# A helical minibinder against a DUF4468 protein

An aspartate in a loop, its charged side chain next to a hydrophobic isoleucine, marked the site studied here. Around it lay aromatic and acidic residues from neighbouring strands and loops. The target was a DUF4468 domain-containing protein from the Chryseobacterium group, possibly represented by just one domain, and the binder was a helical protein of 79 residues.

Target sequence: MKTHFSRSLFCAFVFFSASVFSQTAEIVKLLNDNLKNDLEIKIEYNHFGDTIKIVKPYTVIGDILKVELEYQGENGHYIEQQEVPLNKITAIGKDINVILDTEESAVKINRKYIGKSSAEAEYNGVYNMFFTGIRFQKHNKHFGEALQKAFEKAGYKIELGSWYD

Starting binder sequence: MVTKEELAQLERLVEDYKRSPPEEAYDIFSSFRILKKRGTNPEFKAVLSRMMFAILYSGRAAAKRALEEYIEELRRALA

All structures and outcomes below came from prediction, and none was measured. Each variant was made from the best design available at the time, called the reference, and ranked against it.

At the start, the binder's second helix presented Tyr26 and Phe29 to the target's Phe131, and Arg33, Lys36 and Lys37 to the target's Asp95 and Asp101. Its third helix brought Phe53, Leu56 and Tyr57 against the target's Ile96.

## 1. Ser30Gly/Tyr57Asn

Ser30Gly/Tyr57Asn ranked better and became the reference. Binder Ser30 had hydrogen-bonded to the target's Asn128 and rested on Met129, which glycine only grazed. Binder Tyr57 had covered the target's Phe48, Gly49 and Ile96, whereas asparagine kept just Gly49. Meanwhile, binder Leu56 gained a backbone hydrogen bond to the target's Asn75. The smaller residues may have let the helices settle differently, though neither could be credited alone.

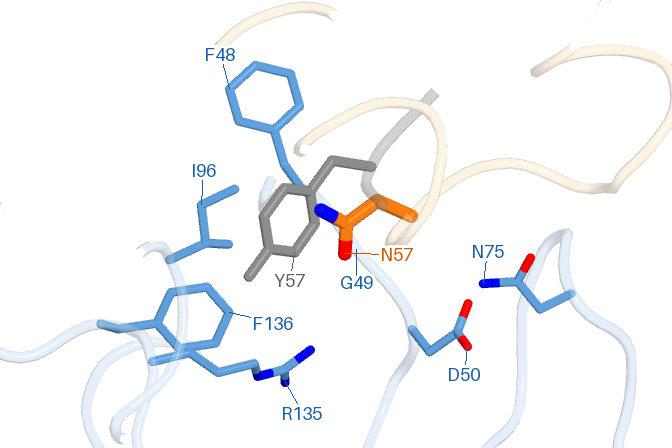
Tyr57Asn near the target's Phe48, Gly49 and Ile96, with the old side chain in gray, the new one in orange and target residues in blue. Dashes in these pictures mark polar contacts in a single prediction; the text goes by what most predictions agree on, which may be fewer bonds.

## 2. Glu24Ile/Arg33Lys

Glu24Ile/Arg33Lys ranked far worse, and the binder could not be placed with confidence. Binder Glu24 had made no lasting contact, but Arg33 had lain across the target's Ile99 and Met129 and formed a salt bridge with Asp101. Lysine keeps the charge but lacks arginine's reach and flat guanidinium group, making it the likelier cause.

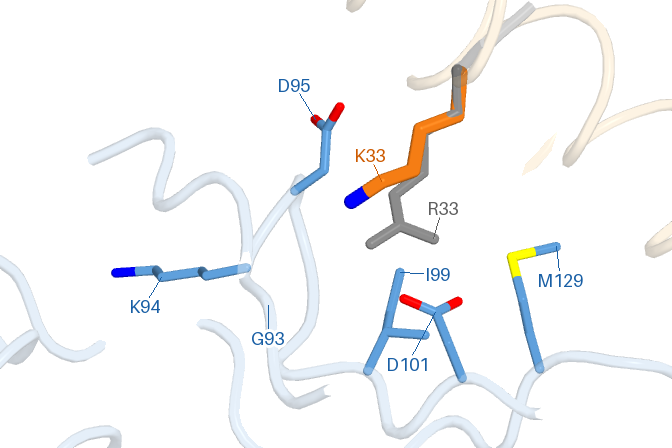
Arg33Lys, overlaid on the earlier pose, with the target's Asp95, Ile99, Asp101 and Met129.

## 3. Arg33Lys/Lys37Val/Phe53Gly

The variant Arg33Lys/Lys37Val/Phe53Gly ranked far worse, with no reliable binding mode. Besides the arginine, it gave up binder Lys37, which had brushed the target's Asp101 and Tyr164, and Phe53, which had leaned on the target's Ile96. Glycine removes a hydrophobic surface and tends to weaken a helix, so several explanations were plausible.

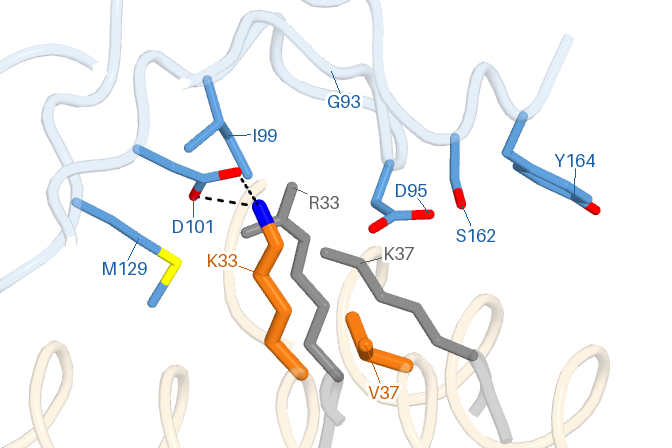
Arg33Lys and Lys37Val near the target's Asp95, Asp101 and Tyr164.

## 4. Thr40Asp/Lys45Met/Ser58Met

With Thr40Asp/Lys45Met/Ser58Met, the design ranked far worse and its placement became uncertain. Binder Thr40, in a loop, had no steady partner, Lys45 only skimmed the target's Tyr164, and Ser58 skimmed the target's Glu74 and Asn75. Such light contacts did not explain the loss, although a shift toward negative charge may have suited the acidic site poorly.

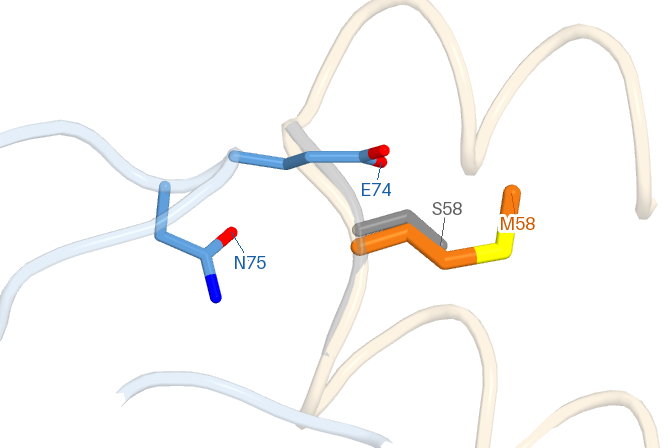
Ser58Met, overlaid on the earlier pose, beside the target's Glu74 and Asn75.

## 5. Phe29Arg/Asn57Asp

Phe29Arg/Asn57Asp ranked far worse and yielded no dependable complex. The ring of binder Phe29 had sat against the target's Ile99, Met129 and Phe131, a hydrophobic patch probably ill suited to a charged arginine. The other change added negative charge where binder Asn57 had met the target's Gly49.

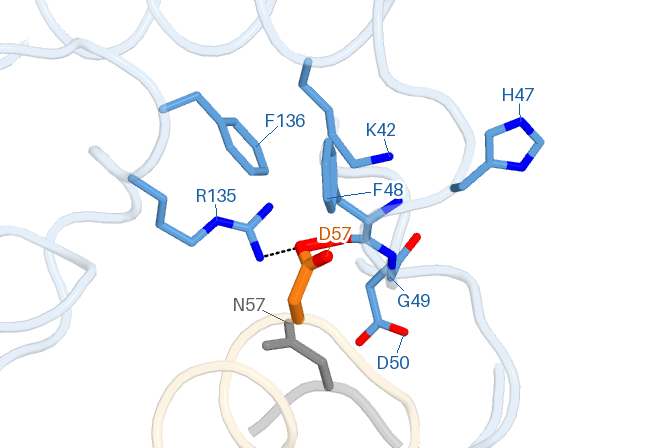
Asn57Asp near the target's Phe48, Gly49, Asp50 and Arg135.

## 6. Asp27Ser/Lys36Arg/Gly59Ser

Asp27Ser/Lys36Arg/Gly59Ser ranked worse. Serine at binder position 27 lost the aspartate's contact with the target's Tyr127. Arg36 kept the lysine's salt bridge to the target's Asp95 and its contact with Tyr164, but no longer nestled against Asp95. Binder Asn57 also left the target's Gly49. These losses apparently outweighed new hydrogen bonds from binder Ser59 to the target's Glu74 and a salt bridge from binder Arg33 to Asp95.

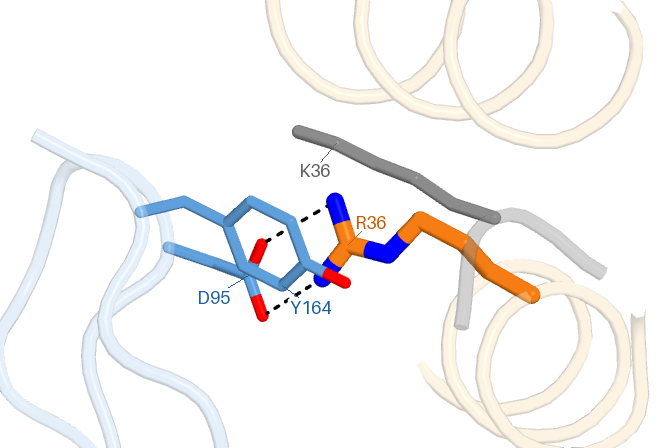
Lys36Arg with the target's Asp95 and Tyr164.

## 7. Gly30Ser/Asn57Asp

The pair Gly30Ser/Asn57Asp ranked far worse, leaving the binder's position unresolved. Binder Gly30 had lain just within reach of the target's Met129, and Asn57 against the target's Gly49. Serine had been accommodated in the starting design, so any crowding it caused here probably depended on the residue at position 57.

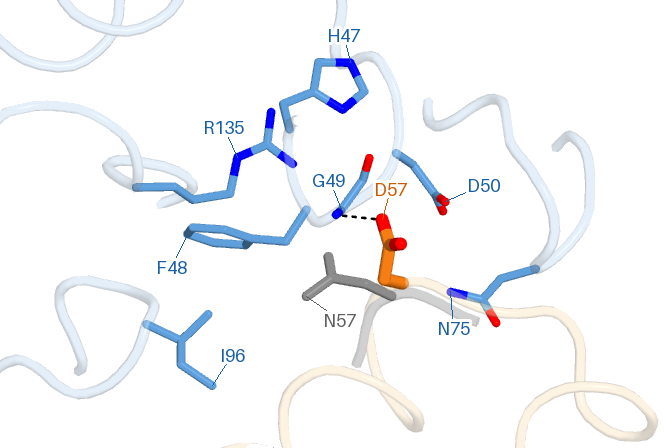
Asn57Asp among the target's Phe48, Gly49, Asp50 and Arg135.

## 8. Tyr26Gln/Asn57Asp

Tyr26Gln/Asn57Asp ranked about the same, and the reference was kept. Binder Tyr26 had pressed against the target's Tyr127 and Phe131, while glutamine touched these and their neighbours only lightly. Binder Asp57 stayed on the target's Gly49 and added a salt bridge to Arg135, perhaps offsetting the lost ring. Aspartate was thus tolerable here and could not alone account for variants 5 and 7.

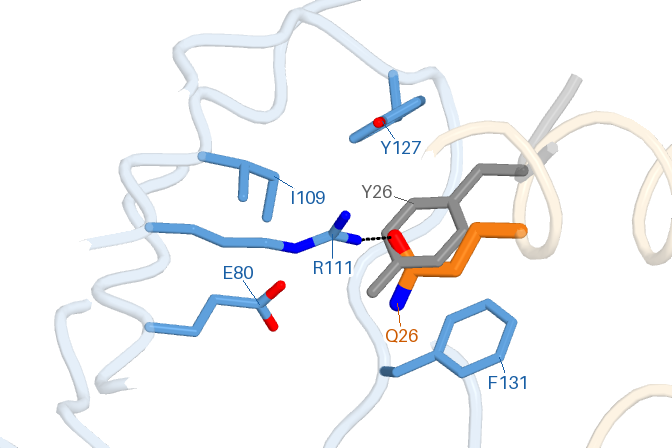
Tyr26Gln with the target's Arg111, Tyr127 and Phe131.

## 9. Phe29Leu/Ser49Asn

Phe29Leu/Ser49Asn ranked worse, and its docking was uncertain. Leucine preserved the hydrophobic character of binder Phe29 but may have been too small to span the target's Ile99, Met129 and Phe131. Asparagine also put a larger polar group where binder Ser49 had just reached the target's Ile96.

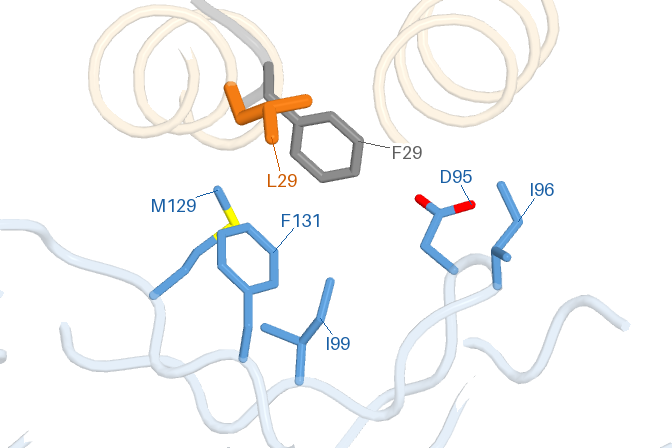
Phe29Leu facing the target's Ile99, Met129 and Phe131.

## 10. Arg12Ala/Met52Gln/Ser58Met

Arg12Ala/Met52Gln/Ser58Met ranked better, and all three changes were carried forward. Binder Met52 had merely rested against the target's Asp95, whereas glutamine hydrogen-bonded to it, as suits an amide beside a carboxylate. Binder Phe29 and Arg33 also closed on Asp95, the arginine forming a salt bridge, while Lys36 lost its packing there.

Binder position 12 stayed out of contact, and Met58 remained as marginal as the serine. Better pairing around the target's Asp95 was the most plausible explanation, though the glutamine was not tested alone.

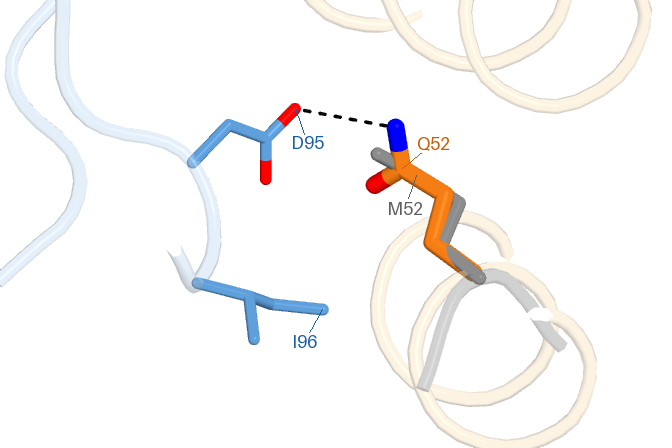
Met52Gln beside the target's Asp95 and Ile96.

## 11. Glu23His/Gly30Ala

After Glu23His/Gly30Ala, the design ranked far worse and lacked a trustworthy pose. Binder Glu23 had lain against the target's Tyr123, with a backbone hydrogen bond to Tyr127. Histidine may have disturbed that fit, or alanine may have crowded the target's Met129 where binder Gly30 had left room.

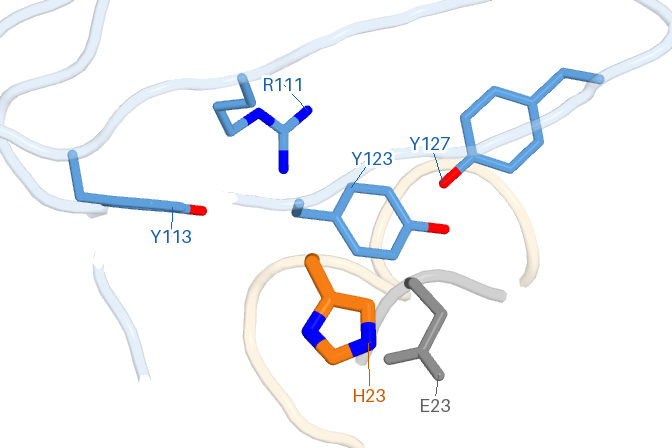
Glu23His near the target's Arg111, Tyr123 and Tyr127.

## 12. Glu23Arg/Tyr26Phe/Arg33Ile

Glu23Arg/Tyr26Phe/Arg33Ile ranked far worse, with no convincing arrangement of the two chains. Phenylalanine lacked the hydroxyl with which binder Tyr26 could hydrogen-bond to the target's Arg111, and isoleucine could not replace the salt bridges from binder Arg33 to the target's Asp95 and Asp101. The charge reversal at binder position 23, near the target's Arg111, may have compounded these losses.

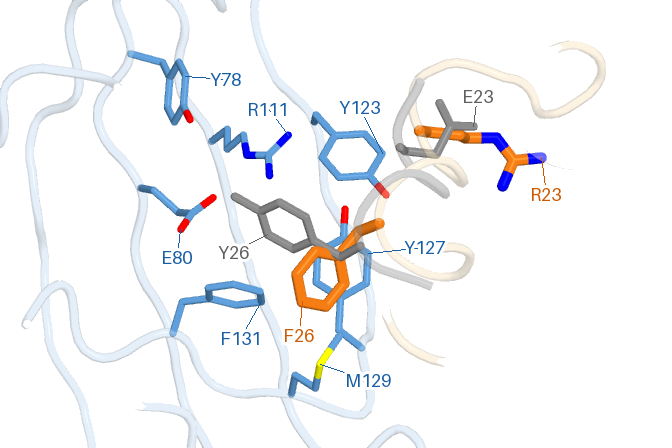
Tyr26Phe and Glu23Arg, overlaid on the earlier pose, with the target's Arg111, Tyr123, Tyr127 and Phe131.

## 13. Arg33Gln/Leu56Thr

Arg33Gln/Leu56Thr ranked level with the reference and was not adopted. Binder Gln33 kept none of the arginine's contacts. Thr56 hydrogen-bonded to the target's Asn75, as the leucine backbone had, but gave up the hydrophobic contacts with Ile96 and Phe131. The binder sat in a different pose, so the tie suggested an alternative fit and did not show that the original could spare its arginine.

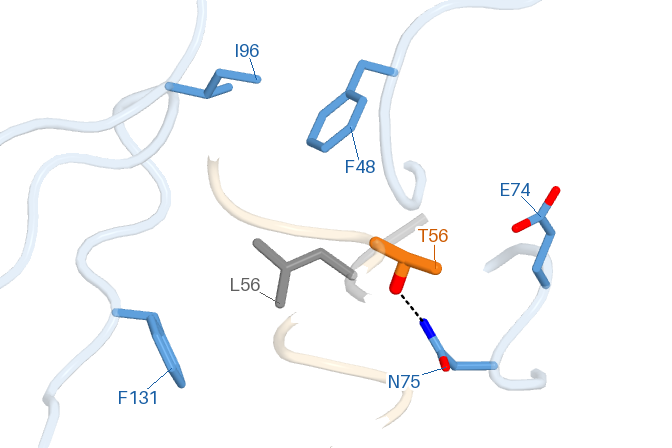
Leu56Thr near the target's Asn75, Ile96 and Phe131.

## 14. Glu24Asp/Ile34Ala

Glu24Asp/Ile34Ala ranked far better and took over as the reference. Neither position on the binder's second helix held a steady contact, before or after. Elsewhere, binder Asn57 moved from the target's Gly49 to Phe48, and binder Arg33 lost its salt bridge to the target's Asp95. The contacts did not explain so large a gain, which may have reflected the helix's own shape or packing.

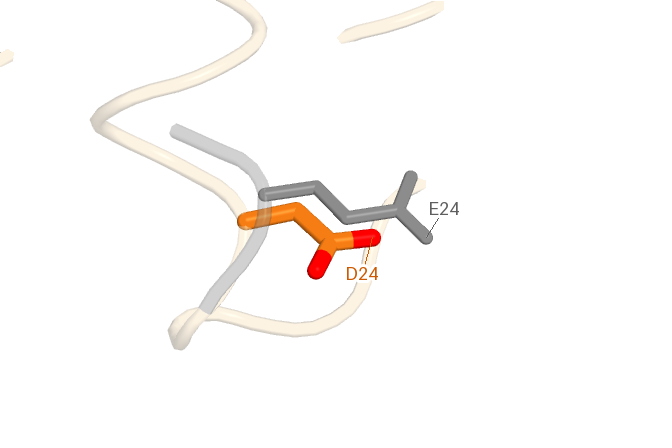
Glu24Asp, with no target residue close enough to be drawn.

## 15. Phe29Val/Met58Tyr

The combination Phe29Val/Met58Tyr ranked far worse, and no pose was well supported. Binder Phe29 had reached the target's Asp95, Ile99, Met129 and Phe131, a surface that a short, branched valine probably could not cover. Binder Met58 had only grazed the target's Glu74, though a bulky tyrosine there could also have contributed.

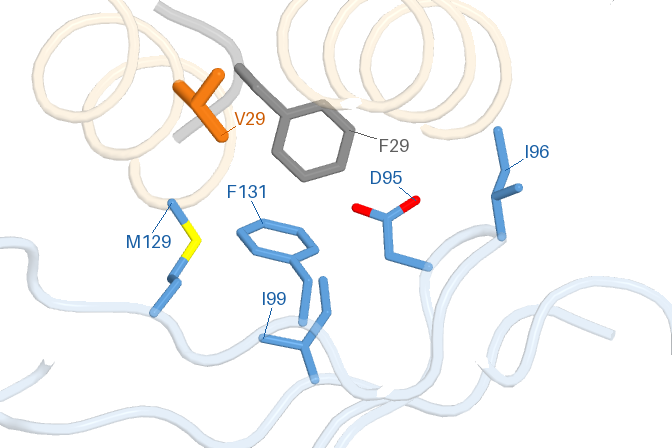
Phe29Val with the target's Asp95, Ile99, Met129 and Phe131.

## 16. Asp27Glu/Lys36Leu

Asp27Glu/Lys36Leu ranked far worse, without a settled interface. Binder Asp27 had made only slight contact with the target's Tyr127. Lys36 had done more, laying its chain against the target's Tyr164 and pairing its charge with Asp95. Leucine could offer only the hydrophobic half of that role, which probably mattered more than lengthening the aspartate.

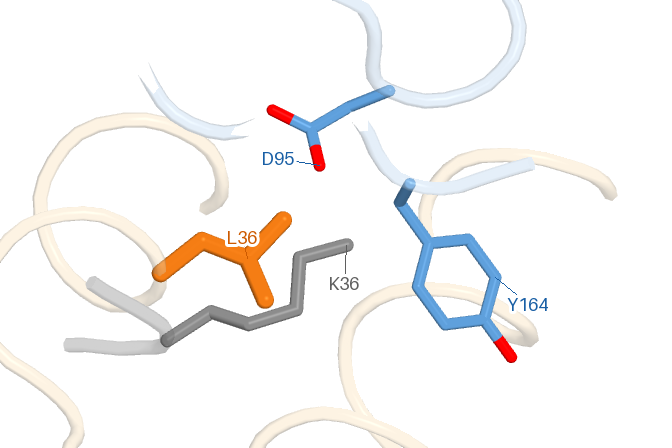
Lys36Leu beside the target's Asp95 and Tyr164.

## 17. Lys36Phe/Leu56Asn

Lys36Phe/Leu56Asn ranked far worse and could not be docked reliably. An aromatic ring at binder position 36 might have suited the target's Tyr164, but could form no salt bridge with Asp95. Binder Leu56, whose backbone had bonded to the target's Asn75, also gave way to a polar residue less suited to covering Ile96. Either loss could have been responsible.

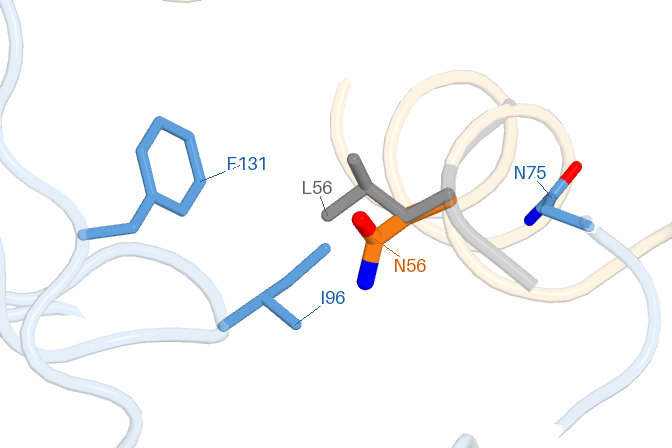
Leu56Asn, overlaid on the earlier pose, near the target's Asn75, Ile96 and Phe131.

## 18. Asp27Asn/Ser49Thr

Asp27Asn/Ser49Thr ranked better and was retained. Two glancing contacts became firm, with binder Asn27 against the target's Tyr127 and binder Thr49 against the target's Ile96. A neutral amide is easier to bury beside a ring than a carboxylate, and threonine adds a methyl group suited to isoleucine. Both may have helped.

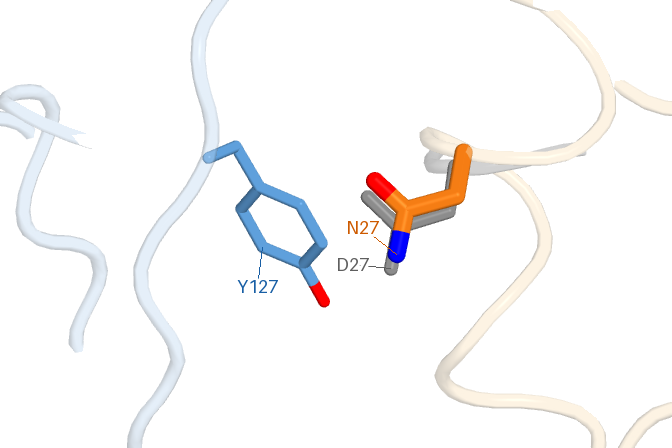
Asp27Asn next to the target's Tyr127.

## The final design and what the site favored

Variant 18 was the best overall, ranking far better than the start, with a confidently predicted interface. It carried Arg12Ala/Glu24Asp/Asp27Asn/Ser30Gly/Ile34Ala/Ser49Thr/Met52Gln/Tyr57Asn/Ser58Met.

Final binder sequence: MVTKEELAQLEALVEDYKRSPPEDAYNIFGSFRALKKRGTNPEFKAVLTRMQFAILNMGRAAAKRALEEYIEELRRALA

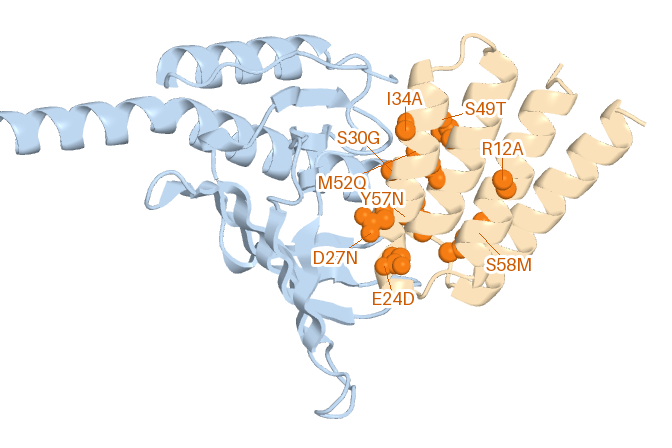
The final complex, with the target in pale blue, the binder in pale orange and side chains that differ from the start as orange spheres.

The predictions favored aromatic residues on the binder's second helix, with Phe29 covering the target's Ile99, Met129 and Phe131. Binder Tyr26 met the target's Ile109, Tyr127 and Phe131 and hydrogen-bonded to Arg111, although glutamine was tolerated there alongside binder Asp57. Binder Glu23 and Asn27 completed this edge against the target's Tyr123 and Tyr127.

The target's acidic residues were best served by long cations and an amide, with binder Arg33 paired with Asp101, and binder Lys36 and Gln52 with Asp95. On the third helix, the predictions favored nonpolar surface from binder Thr49 and Leu56 against the target's Ile96, with binder Phe53 and Asn57 against the target's Phe48.

They argued against replacing binder Phe29, putting hydrophobic residues at 33 or 36, substituting lysine for Arg33, or enlarging Gly30. Because every variant combined changes, these preferences remained inferences. Extra polar bonds did not guarantee a better rank, and positions without target contacts still deserved attention, since changing only such residues brought the largest predicted gain.